# A nanobody against a Streptomyces LexA family protein: what each mutation does

An arginine is the most distinctive residue of this site. It sits on a target helix with a second arginine close by, so two positive charges border a surface that is otherwise largely nonpolar. The target is a LexA family protein from Streptomyces, and the sequence shown may be only one domain of it. The binder is a nanobody, a single antibody domain that makes contact through three loops (CDR1 to CDR3) and part of its framework.

Everything here about structure and binding is a prediction; nothing has been measured.

Target sequence: MRMGHPPLPTPRQAAILRCIRETVAQHGQPPTVSEIGAAVGLSSTASVAYHLRKLEDQGILIRTNGQSRAYRIC

Starting binder sequence: QVQLQESGGGLVQPGGSLRLSCAASGSLASSIIVGWYRQVPGKERELVATISRTGRTKFADSARGRFTISRGNAKNTVYLQMNNLKPEDTAVYYCWSLDEEGDFEPTWGQGTQVTVSS

Predicted starting complex, target first:
Amino acid sequence: MRMGHPPLPTPRQAAILRCIRETVAQHGQPPTVSEIGAAVGLSSTASVAYHLRKLEDQGILIRTNGQSRAYRIC
Amino acid sequence: QVQLQESGGGLVQPGGSLRLSCAASGSLASSIIVGWYRQVPGKERELVATISRTGRTKFADSARGRFTISRGNAKNTVYLQMNNLKPEDTAVYYCWSLDEEGDFEPTWGQGTQVTVSS
């Protein structure tokens, strides 16, 4: 069964974006996946990575060749 | 918060082209991403194409190779050029923008109907 995707961002994904925005504003670089999980209440880094990949696929995030701090808002 | 208005939809035969426009009430230069979703009645909206603040574009698989997305010179307009249209492209097309000042709440246009039929 093929289903359409709901429009992004979801409330969880918006919280992730706020975390990234605030971390860059305060510290000059994006948060780690683990730091995002802590900020938004996701205990699994795989769950965070899933959302980051969805946001990247939509063109909202870009993934840079930074190891643990790879994702930033375009 | 900007307001978005789409135009350029209409009836076109298979293989034809349409250019959709999305006009903002203000500048889109600060928007993280602007793009287009489409919706077939009874289904969820699906992403068609986006263009980022830096000009990077992305396309759904169904659109790749046939559609292009660009910004207008005045930075308050985004275009979707749709070529080689197929009946499966029939949908309401919505312009959509996301910016940090809106706290990542998307802004949607009202939609423009595209119908591809012989």

Numbering runs sequentially along each chain, so binder numbers do not follow an antibody scheme.

The two arginines are target Arg18 and Arg21. In the starting model, binder Asp103 in CDR3 forms salt bridges with both, and its neighbor Phe104 packs against Leu17, Arg18, Arg21 and Ile73. CDR1 residues Ile32 and Ile33 cover Ile73, Gly59 and Ile60. CDR2 runs along Asp57 to Gly59 and reaches Cys74, while framework residues Tyr37, Arg45 and Trp108 meet Pro7. Each candidate below is built on the running best at that point.

## 1. R53K/K58N/D99S

With R53K/K58N/D99S in place, the target is predicted to be engaged better than by the running best, here the starting design. The candidate becomes the new running best.

In CDR2, Lys58 packs on target Asp57 and Gly59, whereas Asn58 hydrogen-bonds to the backbone of Asp57. Position 53 trades a hydrogen bond to the Cys74 backbone for packing on Cys74. Residue 99, in CDR3, has no lasting contact before or after. Asparagine is small and polar, which plausibly suits a backbone hydrogen bond, but the three mutations are not separated.

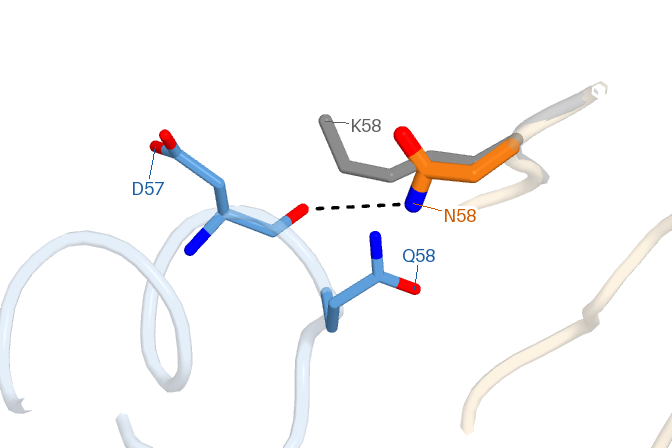
K58N beside target Asp57 and Gln58, with the old side chain in gray, the new one in orange and the target in blue; the old binder is laid onto the new pose. Each close-up shows one of several predicted models, with close polar atoms joined by dashes; the text goes by what most predictions agree on, which may be fewer bonds.

## 2. I33L/L98I/F104I

Our calculations indicate that I33L/L98I/F104I strongly disfavors complex formation with the target. The running best is unchanged.

Before the change, Ile33 packs on target Gln58 and Ile60, Leu98 in CDR3 on Pro9 and Ile60, and Phe104 on Leu17, Arg18, Arg21 and Ile73. The model finds no dependable placement for the candidate, so its new contacts cannot be read. All three replacements remain nonpolar, but isoleucine at 104 lacks an aromatic ring, which may matter beside the arginines.

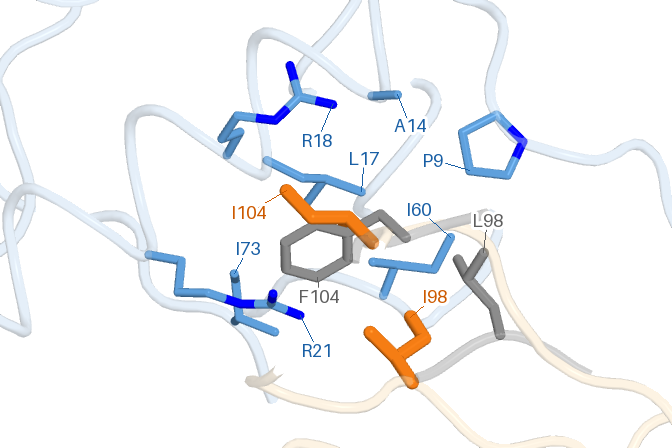
L98I and F104I, with target Pro9, Leu17, Arg18, Arg21, Ile60 and Ile73 among the residues drawn.

## 3. L98Q/D103E/F104H

It seems that the L98Q/D103E/F104H variant is predicted to bind the target far less strongly than the running best, which stays in place.

The running best has Leu98 on Pro9 and Ile60, Asp103 in salt bridges with Arg18 and Arg21, and Phe104 across the helix and Ile73. No trustworthy arrangement emerges for the new side chains. D103E keeps the negative charge, so a likelier source of trouble is the added polarity at 98 and 104, though the mutations are not tested apart.

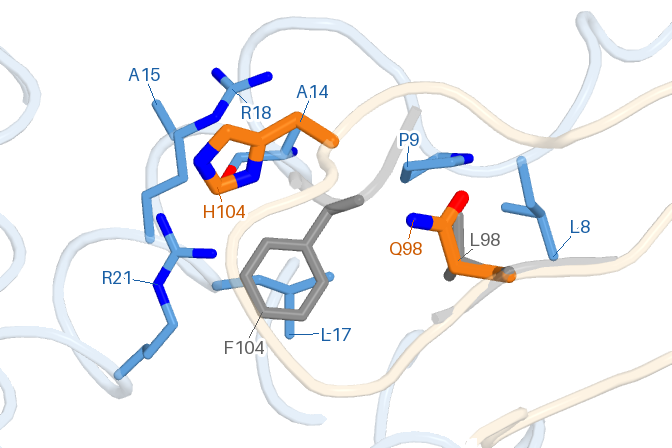
L98Q and F104H near target Pro9, Leu17, Arg18 and Arg21, with the variant laid onto the earlier design's pose.

## 4. I32L/I33L/R56L

Binding is evaluated for I32L/I33L/R56L, which is predicted to help binding. This candidate is the new running best.

In CDR1, Leu32 keeps its packing on target Ile73 but leaves Ile60, while Leu33 still covers Gln58 and Ile60. In CDR2, Arg56 had hydrogen bonds to the backbones of Glu56 and Asp57; Leu56 makes only light contact there. Elsewhere, Lys53 gains a hydrogen bond to the Cys74 backbone, Glu100 packs on Arg21, and Trp108 loses Pro7. Leucine preserves the nonpolar character of CDR1, but the contacts do not explain why losing Arg56 is tolerated.

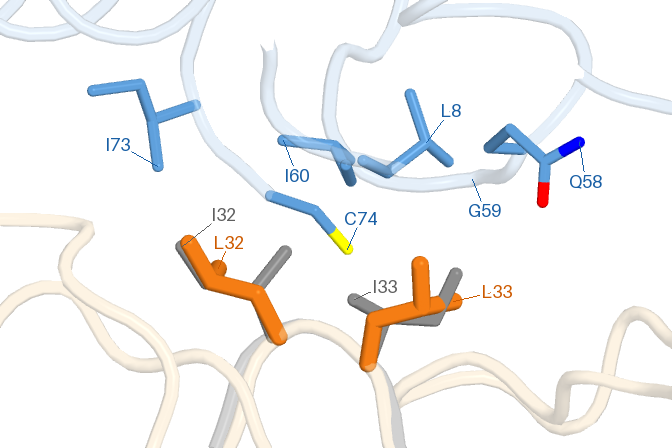
I32L and I33L facing target Gln58, Gly59, Ile60 and Ile73, among others.

## 5. N58K/E100L/P106Y

With N58K/E100L/P106Y in place, the target is predicted to be engaged far worse than by the running best, which is retained.

Lys58 gives up the bond to the Asp57 backbone for one to the Glu56 backbone, and packs on Asp57. Leu100 keeps its own backbone hydrogen bond to Arg21 but loses the side-chain packing there. Tyr106 adds Leu8 to the existing contact with Pro9. The whole binder shifts, Tyr37 drops its bond to the Leu8 backbone, and Asp103 loses its backbone bond to Arg18 and its packing there. The larger tyrosine may contribute to the shift, but this set cannot assign the cost.

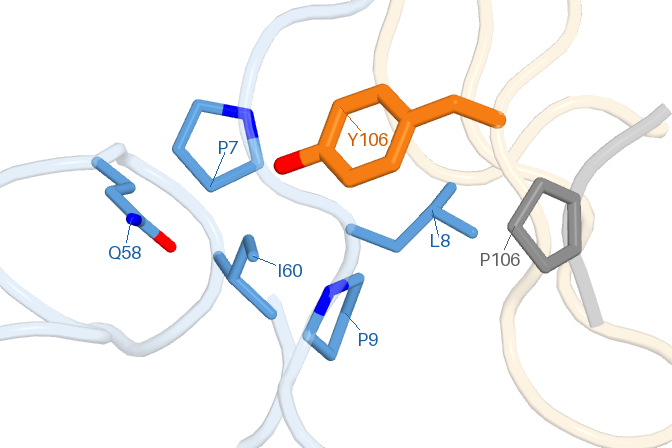
P106Y beside target Leu8 and Pro9, with Pro7, Gln58 and Ile60 also drawn.

## 6. L98P/D103S/F104D

Our calculations indicate that L98P/D103S/F104D strongly disfavors complex formation with the target. Nothing is carried forward.

In the running best, Leu98 packs on Pro9, Asp103 pairs with both arginines, and Phe104 covers Leu17, Arg18, Arg21 and Ile73. The candidate has no reliable modelled position. Serine removes the charge facing the arginines, and aspartate at 104 puts a charge where a nonpolar ring sat; either could plausibly hurt.

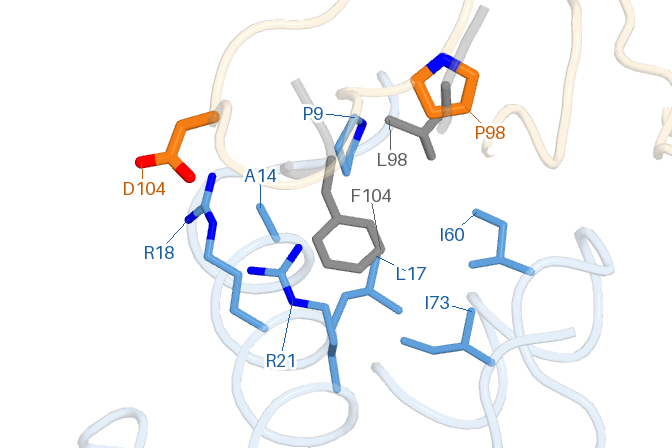
L98P and F104D near target Pro9, Leu17, Arg18, Arg21 and Ile73, with the variant laid onto the earlier design's pose.

## 7. L32T/L98F/D103Y

It seems that the L32T/L98F/D103Y variant is predicted to bind the target far less strongly than the running best, which does not change.

Thr32 contacts target Ile60 instead of Ile73. Phe98 holds Pro9 and adds Leu17. Tyr103 keeps its backbone hydrogen bond to Arg18 and its packing there, but both salt bridges vanish. Glu100 gains a salt bridge with Arg21, while Lys53 loses its bond to the Cys74 backbone and Pro106 loses Pro9. The missing negative charge at 103 is a reasonable suspect, though not an isolated one.

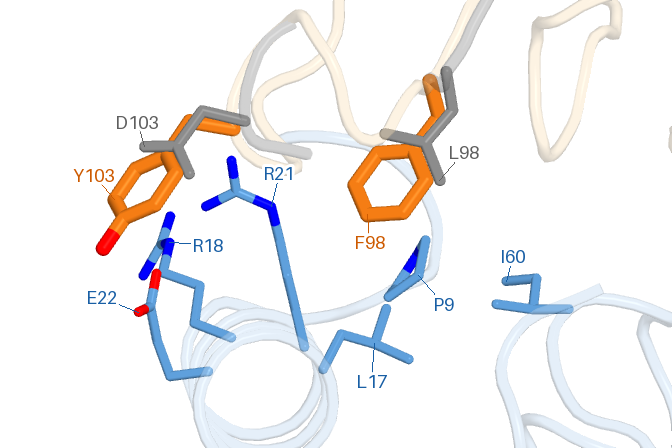
L98F and D103Y, with target Pro9, Leu17, Arg18 and Arg21 among the residues drawn.

## 8. N58K/E100L/E105T

Binding is evaluated for N58K/E100L/E105T, which is predicted to hurt binding badly. The running best remains.

Lys58 loses the hydrogen bond to the Asp57 backbone and only grazes Asp57 and Gln58. Leu100 retains its backbone bond to Arg21 and packs on Ile73 instead of Arg21. Thr105 makes no lasting contact, where Glu105 had a salt bridge with Arg18. Asp103 also loses its packing on Arg18 and its salt bridge with Arg21. New contacts from Gly102 to Arg21 and Phe104 to Ala14 do not offset this in the prediction. Two negative charges are gone beside two arginines, a likely but unseparated cause.

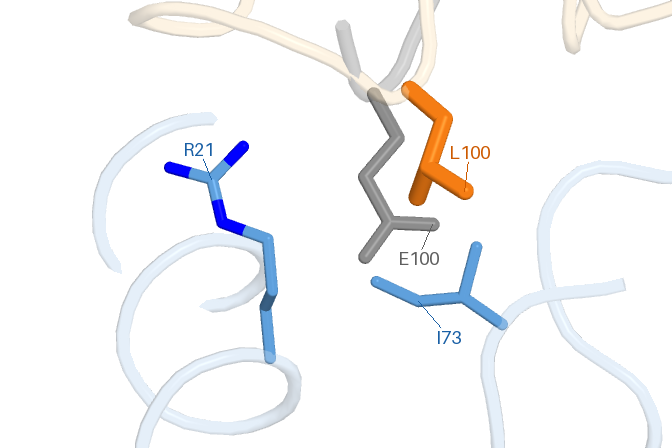
E100L beside target Arg21 and Ile73.

## 9. L33Q/D103W/F104V

With L33Q/D103W/F104V in place, the target is predicted to be engaged far worse than by the running best, so the earlier design is kept.

Leu33 had packed on Gln58 and Ile60, Asp103 had paired with Arg18 and Arg21, and Phe104 had spanned Leu17, both arginines and Ile73. The candidate's placement is too uncertain to show what replaces these contacts. Valine is nonpolar but smaller than phenylalanine and not aromatic, so it probably fills less of that surface; the other two mutations may weigh as much.

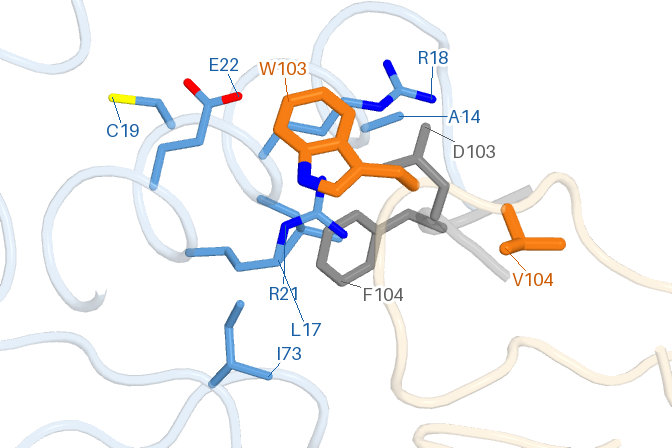
D103W and F104V, with target Leu17, Arg18, Arg21 and Ile73 among the residues drawn.

## 10. E105R

Our calculations indicate that E105R is neutral toward complex formation with the target. The running best is kept.

Glu105, in CDR3, forms a salt bridge with target Arg18. Arg105 instead brings a like charge close to it. Charge alone would argue against this swap, so the flat result suggests that the salt bridge from 105 adds little to the predicted binding.

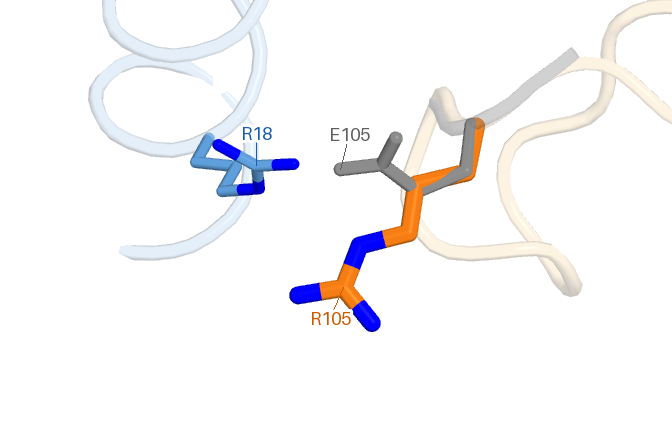
E105R next to target Arg18.

## 11. F104K

It seems that the F104K variant is predicted to bind the target far less strongly than the running best, which stands.

This single mutation isolates position 104. Phe104 packs on Leu17, Arg18, Arg21 and Ile73; with lysine, the model no longer commits to a binding arrangement. Lysine brings a positive charge toward two arginines and removes the ring, a probable reason for the loss.

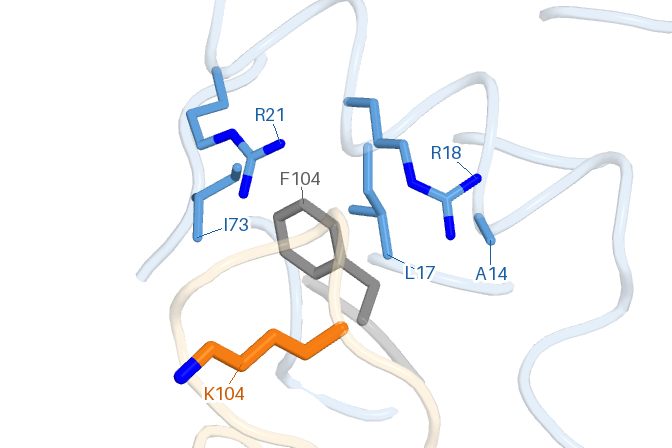
F104K near target Ala14, Leu17, Arg18, Arg21 and Ile73, with the variant laid onto the earlier design's pose.

## 12. L32I/L33I/N58K

Binding is evaluated for L32I/L33I/N58K, which is predicted to hurt binding. The running best is unchanged.

These mutations restore the starting residues at three positions. Ile32 packs on Ile60 as well as Ile73, and Ile33 keeps Gln58 and Ile60, so CDR1 loses no contact. Lys58, however, has only a light touch on Gln58 in place of the bond to the Asp57 backbone, and Lys53 loses its bond to the Cys74 backbone. The missing hydrogen bonds are the more visible change, but the test does not separate them from the CDR1 swaps.

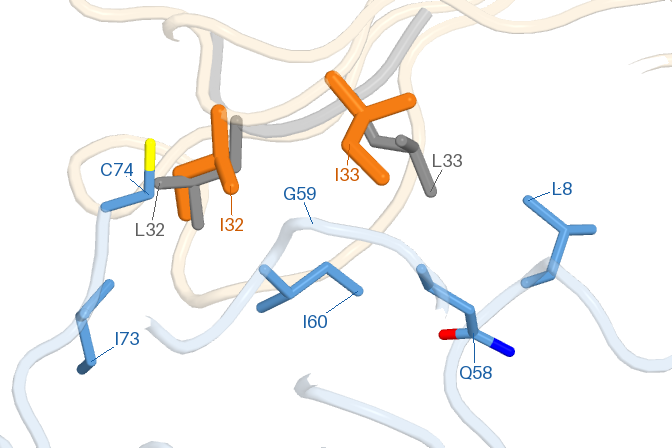
L32I and L33I facing target Gln58, Gly59, Ile60 and Ile73, among others.

## 13. E100L

With E100L in place, the target is predicted to be engaged worse than by the running best, which is kept.

Here the mutation stands alone. Leu100 keeps the backbone hydrogen bond to Arg21 but moves its packing from Arg21 to Ile73. Gly102 gains a backbone bond to Arg21, while Asp103 loses its backbone bond to Arg18, its packing there and its salt bridge with Arg21. Leucine lacks the negative charge that suits an arginine neighbor, which may explain part of the loss.

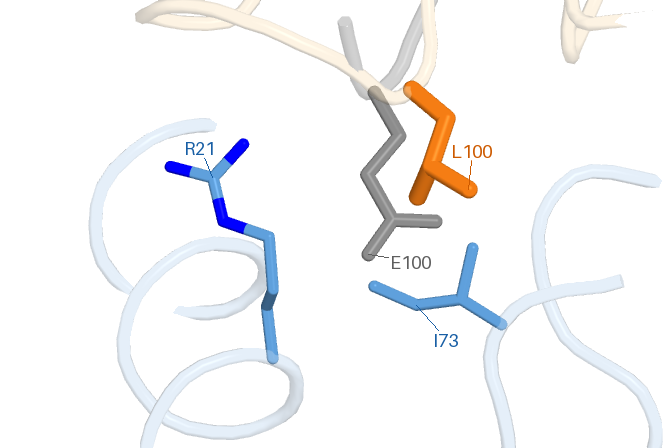
E100L as a single mutation, with target Arg21 and Ile73.

## 14. S52N

Our calculations indicate that S52N is neutral toward complex formation with the target. It is not carried forward.

Ser52, in CDR2, packs on target Gly59. Asn52 does the same and adds a hydrogen bond to the Gly59 backbone. Trp108 gains packing on Pro7, while Glu100 loses its packing on Arg21. The gains and the loss may roughly cancel.

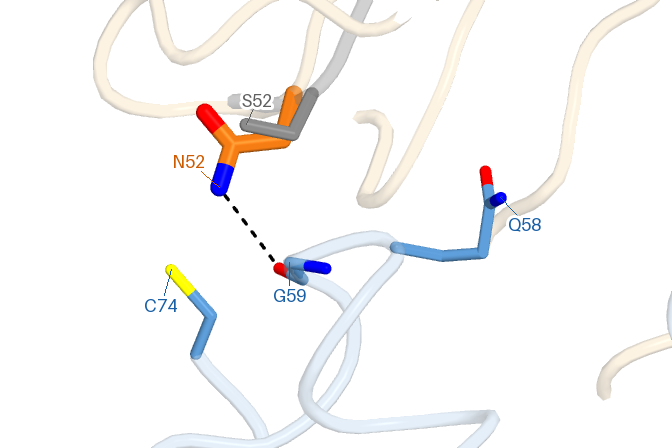
S52N beside target Gln58, Gly59 and Cys74.

## 15. W96N

It seems that the W96N variant is predicted to bind the target more strongly than the running best, and it takes over that role.

Trp96, at the start of CDR3, packs on target Leu8; Asn96 scarcely reaches it. Meanwhile framework residue Glu44 packs on Gly4 and Trp108 on Pro7. Giving up a large aromatic contact does not itself explain a gain, though the new framework contacts may contribute.

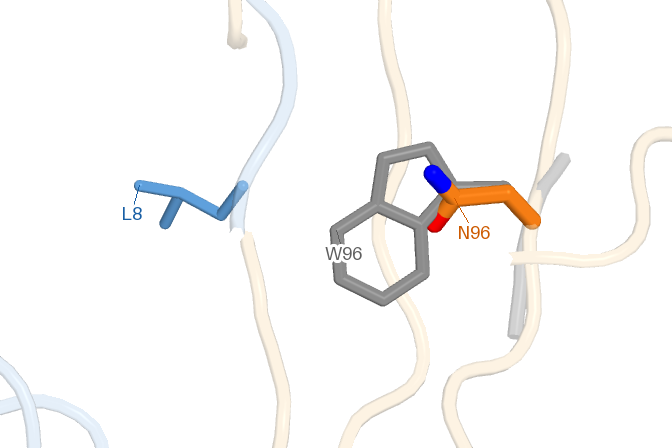
W96N beside target Leu8.

## 16. S52D/N58I/L98I

Binding is evaluated for S52D/N58I/L98I, which is predicted to hurt binding badly. The running best holds.

Ser52 packs on Gly59, Asn58 hydrogen-bonds to the backbone of Asp57, and Leu98 packs on Pro9 and Ile60. The candidate yields no settled complex. Isoleucine at 58 cannot make a side-chain hydrogen bond, and aspartate at 52 adds a negative charge not far from Asp57; both are plausible but unseparated costs.

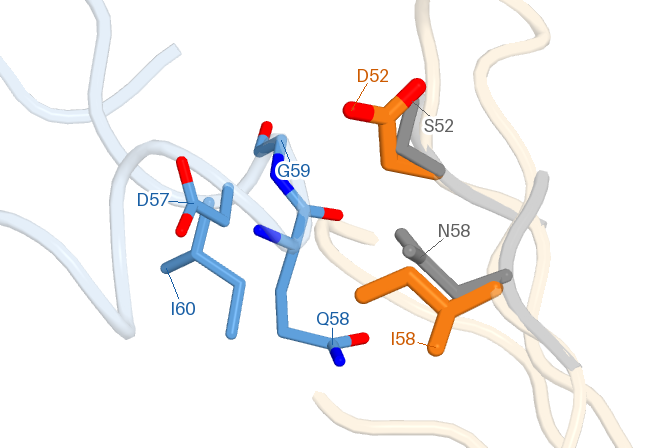
S52D and N58I near target Asp57, Gln58, Gly59 and Ile60, with the variant laid onto the earlier design's pose.

## 17. L32G

With L32G in place, the target is predicted to be engaged far worse than by the running best, which is not replaced.

Leu32 packs on target Ile73. Glycine has no side chain to do so, and the modelled complex loses its definition. Since this is a single mutation, the loss belongs to position 32, probably through the missing nonpolar bulk.

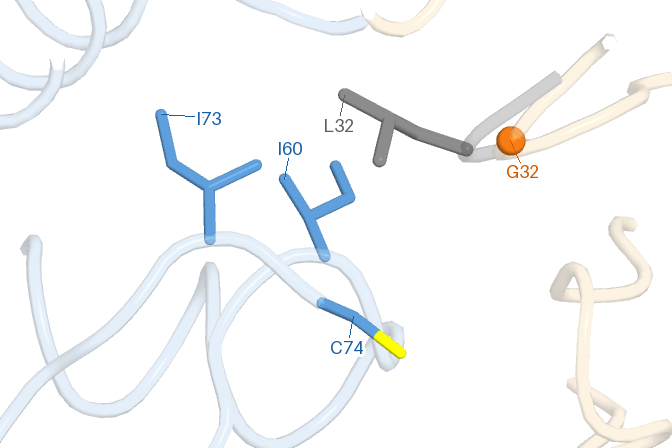
L32G near target Ile60, Ile73 and Cys74, with the variant laid onto the earlier design's pose.

## The final design

The overall best is the candidate from section 15. It carries I32L, I33L, R53K, R56L, K58N, W96N and D99S, and is predicted to bind far better than the starting design.

Final binder sequence: QVQLQESGGGLVQPGGSLRLSCAASGSLASSLLVGWYRQVPGKERELVATISKTGLTNFADSARGRFTISRGNAKNTVYLQMNNLKPEDTAVYYCNSLSEEGDFEPTWGQGTQVTVSS

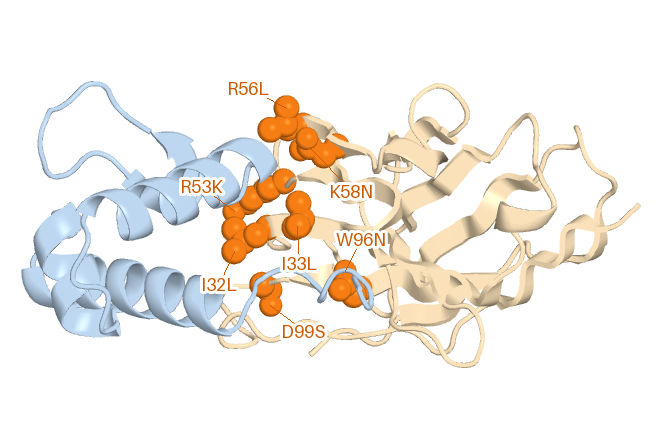
The whole final complex, with the target in pale blue, the binder in pale orange and the side chains that differ from the start as orange spheres.

## What this target wants from a binder

The predictions favor an aromatic anchor against Leu17, Arg18, Arg21 and Ile73. Phenylalanine at 104 fills that role: lysine alone fails there, and isoleucine, histidine, aspartate and valine all sit in losing sets.

Next to it, the predictions favor negative charge facing the arginines. Every set that changes Asp103 loses heavily, even with glutamate, though never in isolation. Glu100 is better supported, since leucine there hurts on its own. Glu105 looks more replaceable, as arginine is neutral.

CDR1 should present nonpolar bulk to Ile60 and Ile73. Glycine at 32 is costly by itself. Leucine at 32 and 33 belongs to a winning set, but its edge over isoleucine is not isolated.

In CDR2, asparagine at 58 is favored for its bond to the Asp57 backbone, while lysine and isoleucine appear there only in losing sets. Position 52 accepts serine or asparagine. Leucine at 98, against Pro9 and Ile60, is best left alone, since every set that replaces it loses, with the cause unresolved.

Finally, more contact is not always better: asparagine at 96 is predicted to outperform a tryptophan that packs on Leu8. The changes to avoid are a positive charge or lost aromaticity at 104, lost bulk at 32 and lost negative charge at 100.